Biochemist: The target is a LuxR family transcriptional regulator from an unclassified Sphingomonas, and the binder is a nanobody. Residues are numbered sequentially along each chain.

Target sequence: MANVENQAVVLTQRETQVLTLVSDGYSAKEIAKRICIAPRTVERHIENIRLKVRARNRAHMVTCALTLGLMATPIRFMPLATQQDVHPLLYSTL

Starting nanobody, the first reference: QVQLQESGGGLVQAGGSLRLSCAASGTIVSIYLWGWYRQAPGKERELVAGIFRGGNIIYADSVKGRFTISRDNAKNTVYLQMNSLKPEDTAVYYCAVDKGPAGSGGDDEMYWGQGTQVTVSS

The predicted pose of the binder on its target:
């Protein structure tokens, strides 16, 4: 039998949209405005995501989602040709 | 101030394609969400597609697989390639951006283009 302890968590498309905006620091009200749904509906999606990833709160939910591979961590370089003190881990969004 | 100029709308028969463009100009700031929205007569505005600063992309269920959003940072332009168009896609399409959530260098404002009409005849 396959080891079921490593089952992947699967989010709906709407849950993925909401998670993305949460991870970028948007409030439920701000998310509702961006994806054109009611704020109460956004809160319901957040709670469903939290339960699926077994997070204690919204901030922990982002960490859990990253650990589970439900979000890509963008690698961005910022090509700041004239600023020598910029940390080299920054990427452009291309 | 961000200024947005949309182009590429028009009349097309069902099954056809259009490519919308949205060029940003003015004071260049970090654009967090760059998206396309649409509003048909008598309907509420809906998100069609959005591209985030980190590269993540969202689509409305109704357009997934048919529409593709892409971004050209060198031209400060976002595109919406619309394939397999249906009469239900008829709407005014708006380009919109935000500068991020309030308190993270952004504000709680979205900045909108003028809109471009897309009409899909059956």
């Amino acid at each position: 039998m396959a080891n079921v302890e490593n089952q992947a968590v699967v989010l709906t498309q709407r849950e993925t949209q909401v998670l993305t905006l949460v991870s970028d620091g948007y409030s439920a009200k701000e998310i509702a405005k961006r994806i054109c749904i009611a704020p109460r509906t956004v809160e319901r999606h957040i709670e469903n995501i939290r339960l699926k990833v077994r997070a204690r709160n919204r901030a922990h939910m982002v960490t859990c989602a990253l650990t589970l591979g439900l979000m890509a961590t963008p690698i961005r370089f910022m090509p700041l040709a004239t600023q020598q003190d910029v940390h080299p881990l920054l990427y452009s969004t291309l | 101030q961000v200024q947005l100029q949309e182009s590429g709308g028009g009349l097309v028969q069902a099954g056809g394609s259009l490519r919308l463009s949205c060029a940003a100009s003015g004071t260049i700031v970090s654009i967090y969400l760059w998206g396309w929205y649409r509003q048909a007569p008598g309907k509420e505005r809906e998100l069609v597609a959005g591209i985030f600063r980190g590269g993540n992309i969202i689509y409305a269920d109704s357009v997934k697989g048919r529409f593709t959003i892409s971004r050209d940072n060198a031209k400060n332009t976002v595109y919406l390639q619309m394939n397999s168009l249906k009469p239900e896609d008829t709407a005014v399409y708006y380009c919109a951006v935000d500068k991020g959530p309030a308190g993270s260098g952004g504000d709680d404002e979205m900045y909108w283009g003028q809109g471009t009409q897309v009409t899909v005849s059956s």

All the structures and binding effects we discuss are computed predictions; none has been measured.

Take L33F + Y59I + D98Q first. In the binder, Leu33 in CDR1 packs against target Arg34, and Tyr59 in CDR2 makes a backbone hydrogen bond to target Gln13. Asp98 in CDR3 hydrogen-bonds and packs against target Tyr26, and forms a salt bridge with target Arg34. Will the triple mutant let the binder engage the target more strongly?

Structural biologist: No, the prediction is much weaker engagement, so the reference stays. The model finds no reliable placement for this mutant, which leaves no new contacts to read. Glutamine has no charge to pair with Arg34, a plausible contributor, but the three mutations aren't separated.

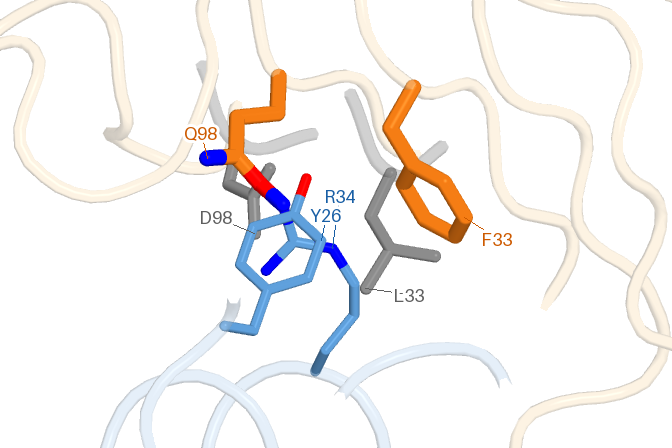
Close-up of L33F and D98Q, with the old side chains in gray, the new ones in orange and the target's Tyr26 and Arg34 in blue. Only one of the repeated predictions is pictured each time, with dashes for its possible hydrogen bonds; only those that persist from model to model count as bonds in the text.

Biochemist: Now Y32T + Y59W + D98I. Tyr32 in CDR1 packs on target Tyr26; Tyr59 and Asp98 have the roles I just gave. Gain, loss or neutral?

Structural biologist: Loss, and a large one by prediction. Again the mutant can't be placed with confidence. Isoleucine can't form a salt bridge with Arg34, and threonine lacks the aromatic ring that Tyr32 offers Tyr26. Either could matter, and the blame can't be divided.

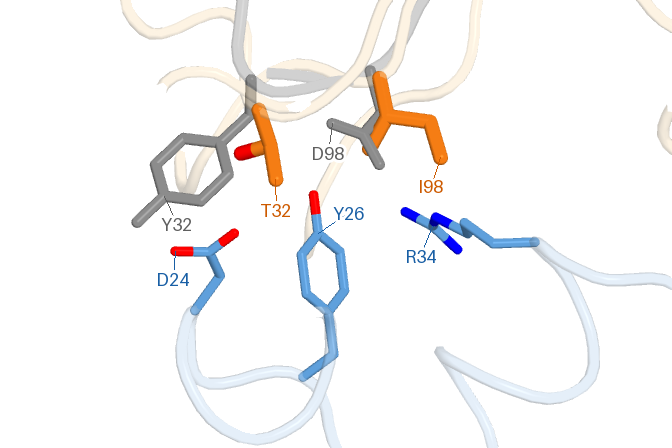
Close-up of Y32T and D98I laid onto the earlier design's pose, with target residues Asp24, Tyr26 and Arg34.

Biochemist: Next, a single mutation in CDR2, F52V. Phe52 packs on target Thr20 and Leu21. What does F52V do to binding?

Structural biologist: It is predicted to impair binding severely, and the pose is too uncertain to show what Val52 touches. Valine is smaller and has no ring, so it probably covers less of the Thr20 and Leu21 surface.

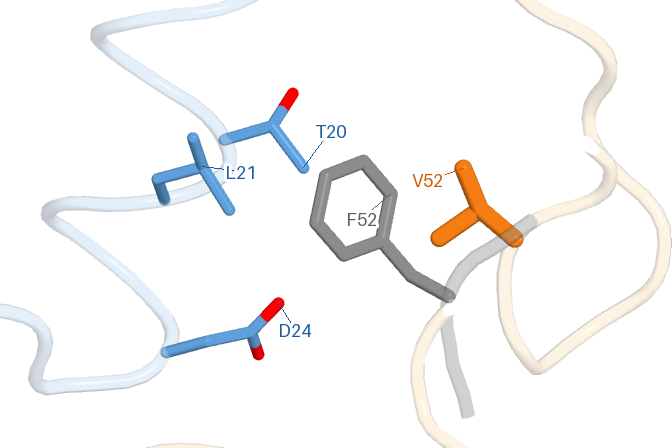
Close-up of F52V, with target residues Thr20, Leu21 and Asp24.

Biochemist: In CDR3, Asp108 forms salt bridges with target Lys33 and Arg34 and a backbone hydrogen bond to Lys33, yet it also sits close to the like charge of target Glu30. Does D108I weaken or strengthen binding?

Structural biologist: It weakens it greatly, according to the model, which gives no dependable pose. Isoleucine removes the repulsion from Glu30 but also both salt bridges, and puts a bulky greasy side chain among charged residues. That is a likely reason, not a demonstrated one.

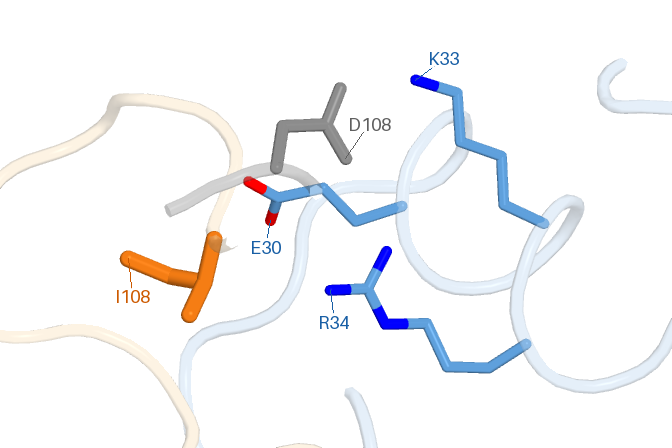
Close-up of D108I, with target residues Glu30, Lys33 and Arg34.

Biochemist: Back to position 59, this time alone: Y59R. Tyr59's listed contact is its backbone hydrogen bond to Gln13. Would you expect the mutation to loosen the binder's hold?

Structural biologist: No, the hold is predicted to tighten, and Y59R is carried forward. The pose shifts. The backbone of Arg59 now bonds to target Gln17, Tyr32 gains a hydrogen bond to target Asp24, and Asp61 packs on Gln13. No steady contact is seen for the arginine side chain itself, so the contacts don't fully explain the gain.

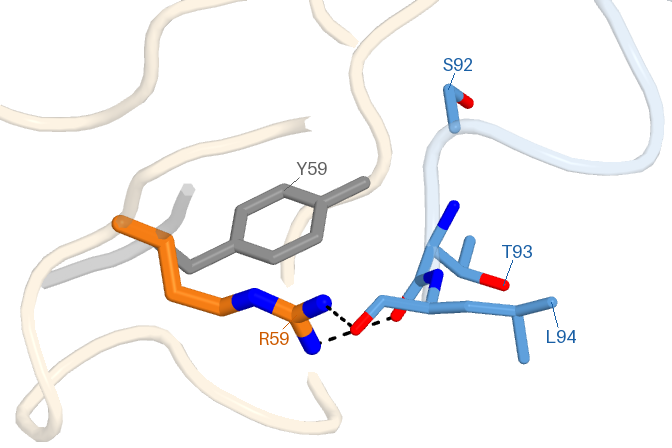
Close-up of Y59R, with the old binder laid onto the new pose and target residues Ser92, Thr93 and Leu94.

Biochemist: On that reference, consider L33M + F52W + G54S. Leu33 packs on Arg34, Phe52 packs on Thr20, Leu21 and Asp24, and Gly54 has no steady contact with the target. Is this a neutral change?

Structural biologist: No, it's beneficial by prediction, and all three mutations are kept. Trp52 packs on Leu21, Asp24 and Tyr26 and hydrogen-bonds to Tyr26. Ser54 hydrogen-bonds to Asp24, as does Asn56, while Met33 makes only marginal contact. Larger aromatic surface and added polarity near Asp24 plausibly help, but no single mutation can be credited.

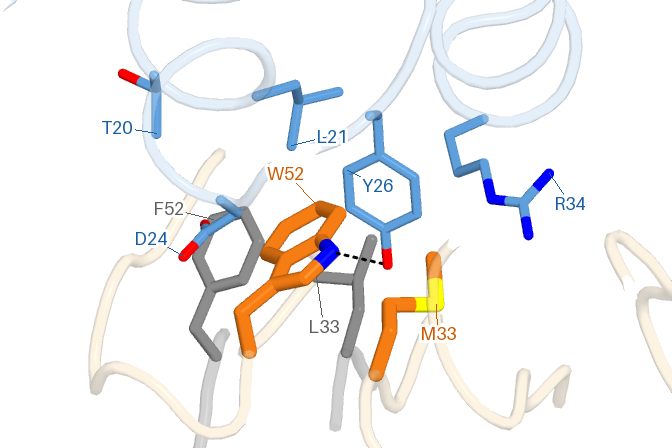
Close-up of L33M and F52W, with target residues Thr20, Leu21, Asp24, Tyr26 and Arg34.

Biochemist: Position 108 again, now D108A. Asp108 still has its salt bridges to Lys33 and Arg34, and still crowds Glu30. Will the mutant engage the target more strongly?

Structural biologist: Yes, more strongly, the model predicts, and D108A joins the reference. The backbone of Ala108 hydrogen-bonds to Glu30 and Arg34. Nearby, Gly106 gains a backbone bond to target Ser27, and Asp107 packs on target Lys29. Alanine relieves the repulsion from Glu30 without isoleucine's bulk, which may outweigh the lost salt bridges.

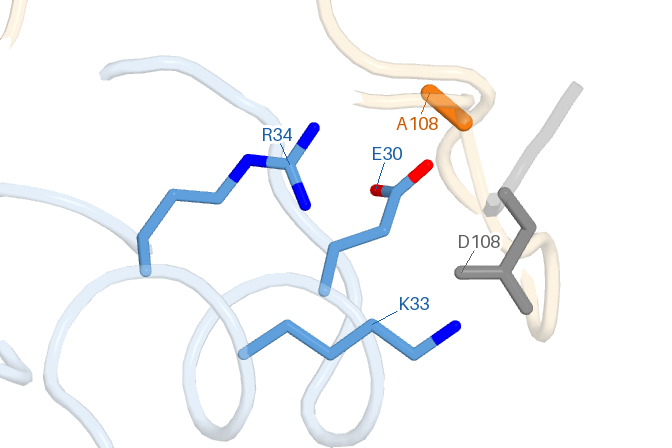
Close-up of D108A, with target residues Glu30, Lys33 and Arg34.

Biochemist: D98Y now tests Asp98 by itself. The aspartate still bonds to Tyr26 and pairs with Arg34. How would you label the mutant?

Structural biologist: Loss, a large one in the predictions, with no trustworthy pose; the reference is unchanged. Tyrosine could still hydrogen-bond or pack, but it is bulkier and lacks the negative charge that suits Arg34. That probably costs more than the ring offers.

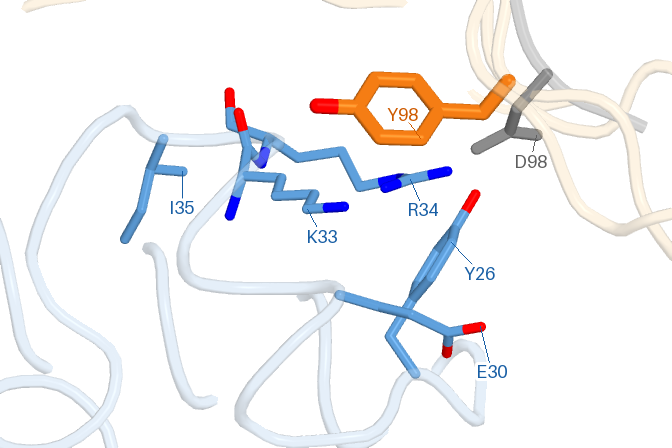
Close-up of D98Y laid onto the earlier design's pose, with target residues Tyr26, Glu30, Lys33, Arg34 and Ile35.

Biochemist: Pro101, also in CDR3, packs on target Gly25 and Tyr26. Explain what P101Y does to binding.

Structural biologist: It is expected to impair binding badly. Tyr101 finds no steady contact, Tyr32 loses its bond to Asp24, Asp98 no longer packs on Arg34, and Asp107 comes close to the like-charged Glu30. A much larger side chain seems not to fit where the compact proline does.

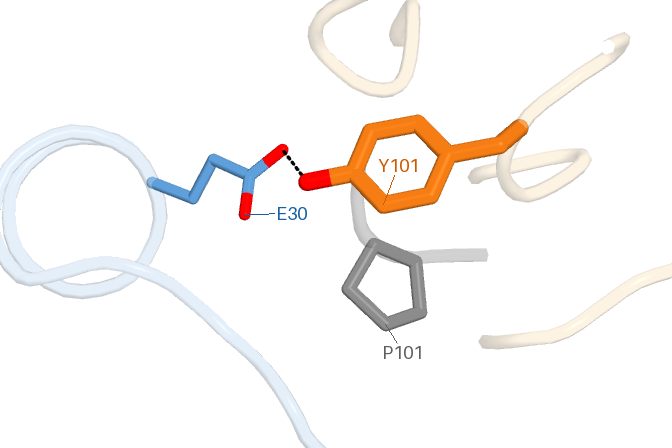
Close-up of P101Y, with the old binder laid onto the new pose and target residue Glu30.

Biochemist: Then G55P + D98E + D107M. Gly55 in CDR2 just grazes target Ile75. Asp98 keeps its usual contacts, and Asp107 packs on Lys29 and Lys33, with a salt bridge to Lys33. Does this weaken or strengthen binding?

Structural biologist: Weakens, by a wide predicted margin, so the reference holds. No confident pose emerges. Methionine gives up the charge that pairs with Lys33, one possible cause, but the three mutations can't be told apart.

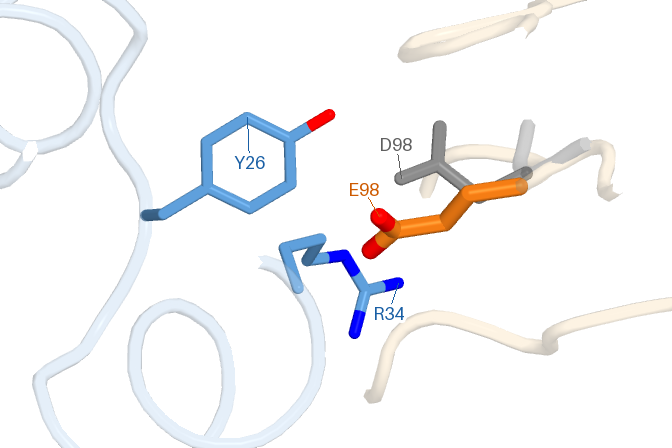
Close-up of D98E laid onto the earlier design's pose, with target residues Tyr26 and Arg34.

Biochemist: A related set is R53P + D98E + D107N. Arg53 has no steady contact; Asp98 and Asp107 are as before. Would you expect a looser hold?

Structural biologist: Yes, much looser in the model. Glu98 actually keeps the hydrogen bond to Tyr26 and the salt bridge to Arg34, and Pro53 gains a backbone bond to target Arg76. But Asn107 loses the Lys33 salt bridge, and Tyr32 loses its contacts with Asp24. Those losses fit the direction, though not clearly its size.

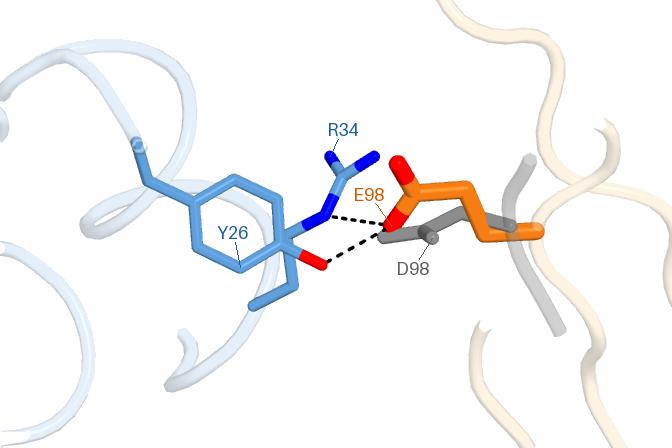
Close-up of D98E, with target residues Tyr26 and Arg34.

Biochemist: What about M33E + G106Q + D107L? Met33 lightly touches Tyr26 and Arg34, Gly106 makes a backbone bond to Ser27, and Asp107 pairs with Lys33. Is it neutral?

Structural biologist: No, it's detrimental by prediction, though less drastically. Glu33 gains a hydrogen bond to Tyr26 and a salt bridge with Arg34. Against that, Gln106 and Leu107 have no steady contacts, and Tyr32 loses its contacts with Asp24 and Tyr26. The new charge pair apparently doesn't repay those losses.

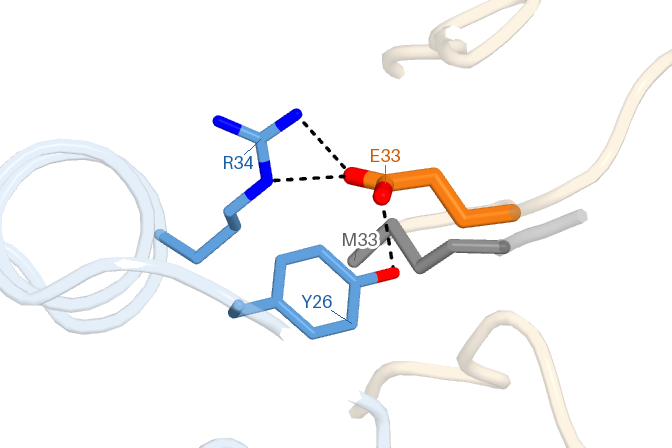
Close-up of M33E, with target residues Tyr26 and Arg34.

Biochemist: Consider Y32H + S54N + G105Q. Tyr32 hydrogen-bonds to Asp24 and packs on Asp24 and Tyr26, Ser54 hydrogen-bonds to Asp24, and Gly105 brushes Ser27. Will this mutant engage more strongly?

Structural biologist: No, about as strongly, the model suggests, so the reference stays. His32 keeps the bond to Asp24 and the packing on Tyr26, as another polar aromatic side chain might. Asn54 only grazes Asp24, and Gln105 has no steady contact. Any individual effects could be cancelling out.

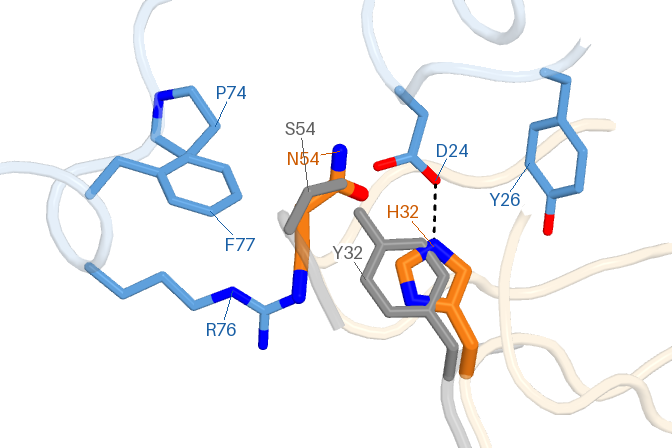
Close-up of Y32H and S54N, with target residues Asp24, Tyr26, Pro74, Arg76 and Phe77.

Biochemist: D98T puts a small, polar, uncharged residue in place of Asp98 and its Tyr26 and Arg34 contacts. Gain, loss or neutral?

Structural biologist: Loss, again predicted to be large and without a reliable pose. Threonine can hydrogen-bond but can't form the salt bridge with Arg34, so polarity alone is probably not enough here.

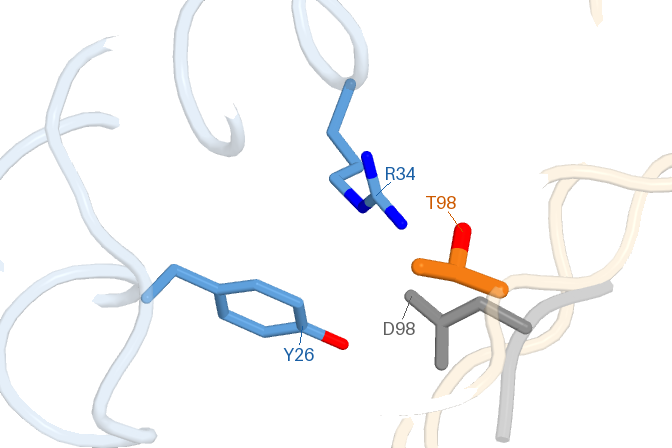
Close-up of D98T laid onto the earlier design's pose, with target residues Tyr26 and Arg34.

Biochemist: M33L restores the starting residue at position 33, where Met33 has only light contact with Tyr26 and Arg34. What does it do?

Structural biologist: It impairs binding strongly, according to the prediction. Leu33 has no steady contact, the pose shifts, and the hydrogen bonds from Tyr32 and Ser54 to Asp24 and from Trp52 to Tyr26 disappear. Why so mild a swap should do this, the contacts don't say.

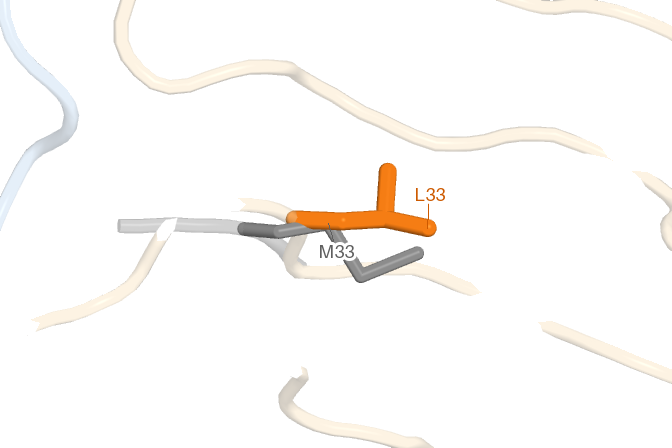
Close-up of M33L, with the old binder laid onto the new pose and no target residue near enough to be drawn.

Biochemist: At position 59, R59K exchanges one positive side chain for another. Arg59 lightly touches Gln13 and Gln17. Does binding weaken or strengthen?

Structural biologist: Neither; it's predicted to hold steady, and the reference keeps Arg59. Lys59 makes the same light contacts, consistent with the shared positive charge.

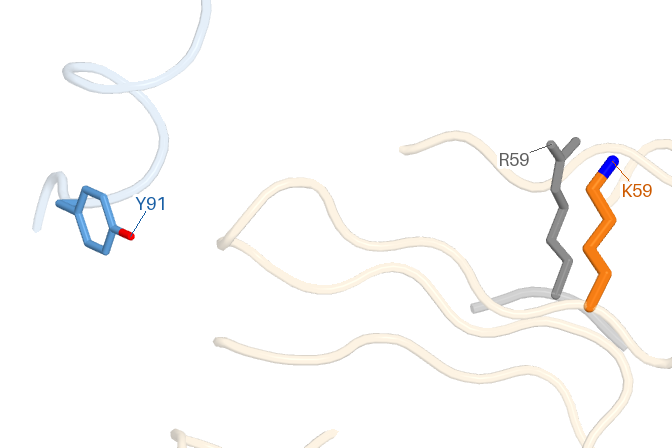
Close-up of R59K, with target residue Tyr91.

Biochemist: And Y32M, which removes the tyrosine that bonds to Asp24 and packs on Asp24 and Tyr26? Would it loosen the hold?

Structural biologist: Yes, it is predicted to loosen, plainly but not drastically. Met32 still packs on Asp24 but loses the hydrogen bond and the Tyr26 contact. Methionine has neither a ring nor a hydroxyl, which likely explains much of it.

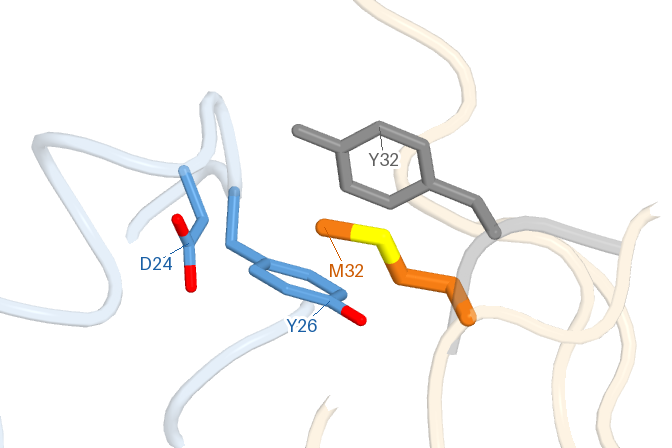
Close-up of Y32M, with target residues Asp24 and Tyr26.

Biochemist: Which design stands as the overall best?

Structural biologist: The reference carrying L33M, F52W, G54S, Y59R and D108A, predicted to bind far better than the start.

Final sequence: QVQLQESGGGLVQAGGSLRLSCAASGTIVSIYMWGWYRQAPGKERELVAGIWRSGNIIRADSVKGRFTISRDNAKNTVYLQMNSLKPEDTAVYYCAVDKGPAGSGGDAEMYWGQGTQVTVSS

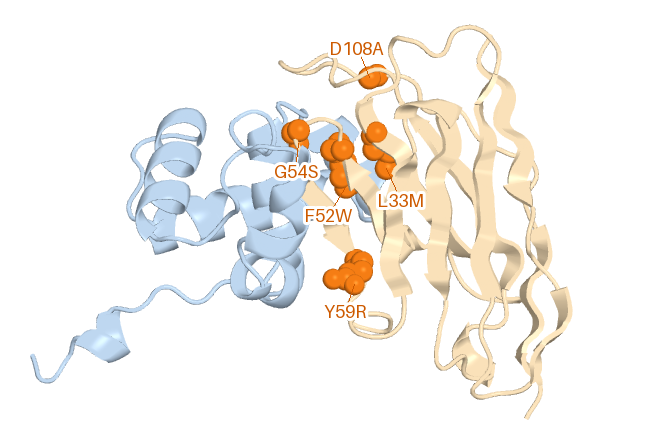
The whole final complex, with the target in pale blue, the binder in pale orange and the side chains that differ from the start as orange spheres.

Biochemist: So what does this target want from a binder?

Structural biologist: The predictions favor a negative charge facing Arg34, aromatic residues around Tyr26, and hydrogen-bonding groups near Asp24. Asp98 looks central: tyrosine and threonine each fail there alone, and every set that replaces it fares badly, even with glutamate. Position 32 favors an aromatic that can hydrogen-bond; tyrosine serves, histidine is tolerated within a set, and methionine is worse. Position 52 needs more than valine, and tryptophan does well, though it arrived with L33M and G54S. Serine at 54 offers Asp24 a hydrogen bond, but its own worth is untested.

Biochemist: And the rest?

Structural biologist: Keep Pro101 compact, and keep 108 small: alanine is favored, isoleucine is not, though they were tried on different references. Position 59 accepts arginine or lysine. Keep Met33 in this design, even though its contacts don't show why. Asp107 pairs well with Lys33, and the sets that remove it all do worse, but always alongside other changes. Above all, avoid losing the charge at 98, placing bulk at 101, or setting acidic side chains against Glu30.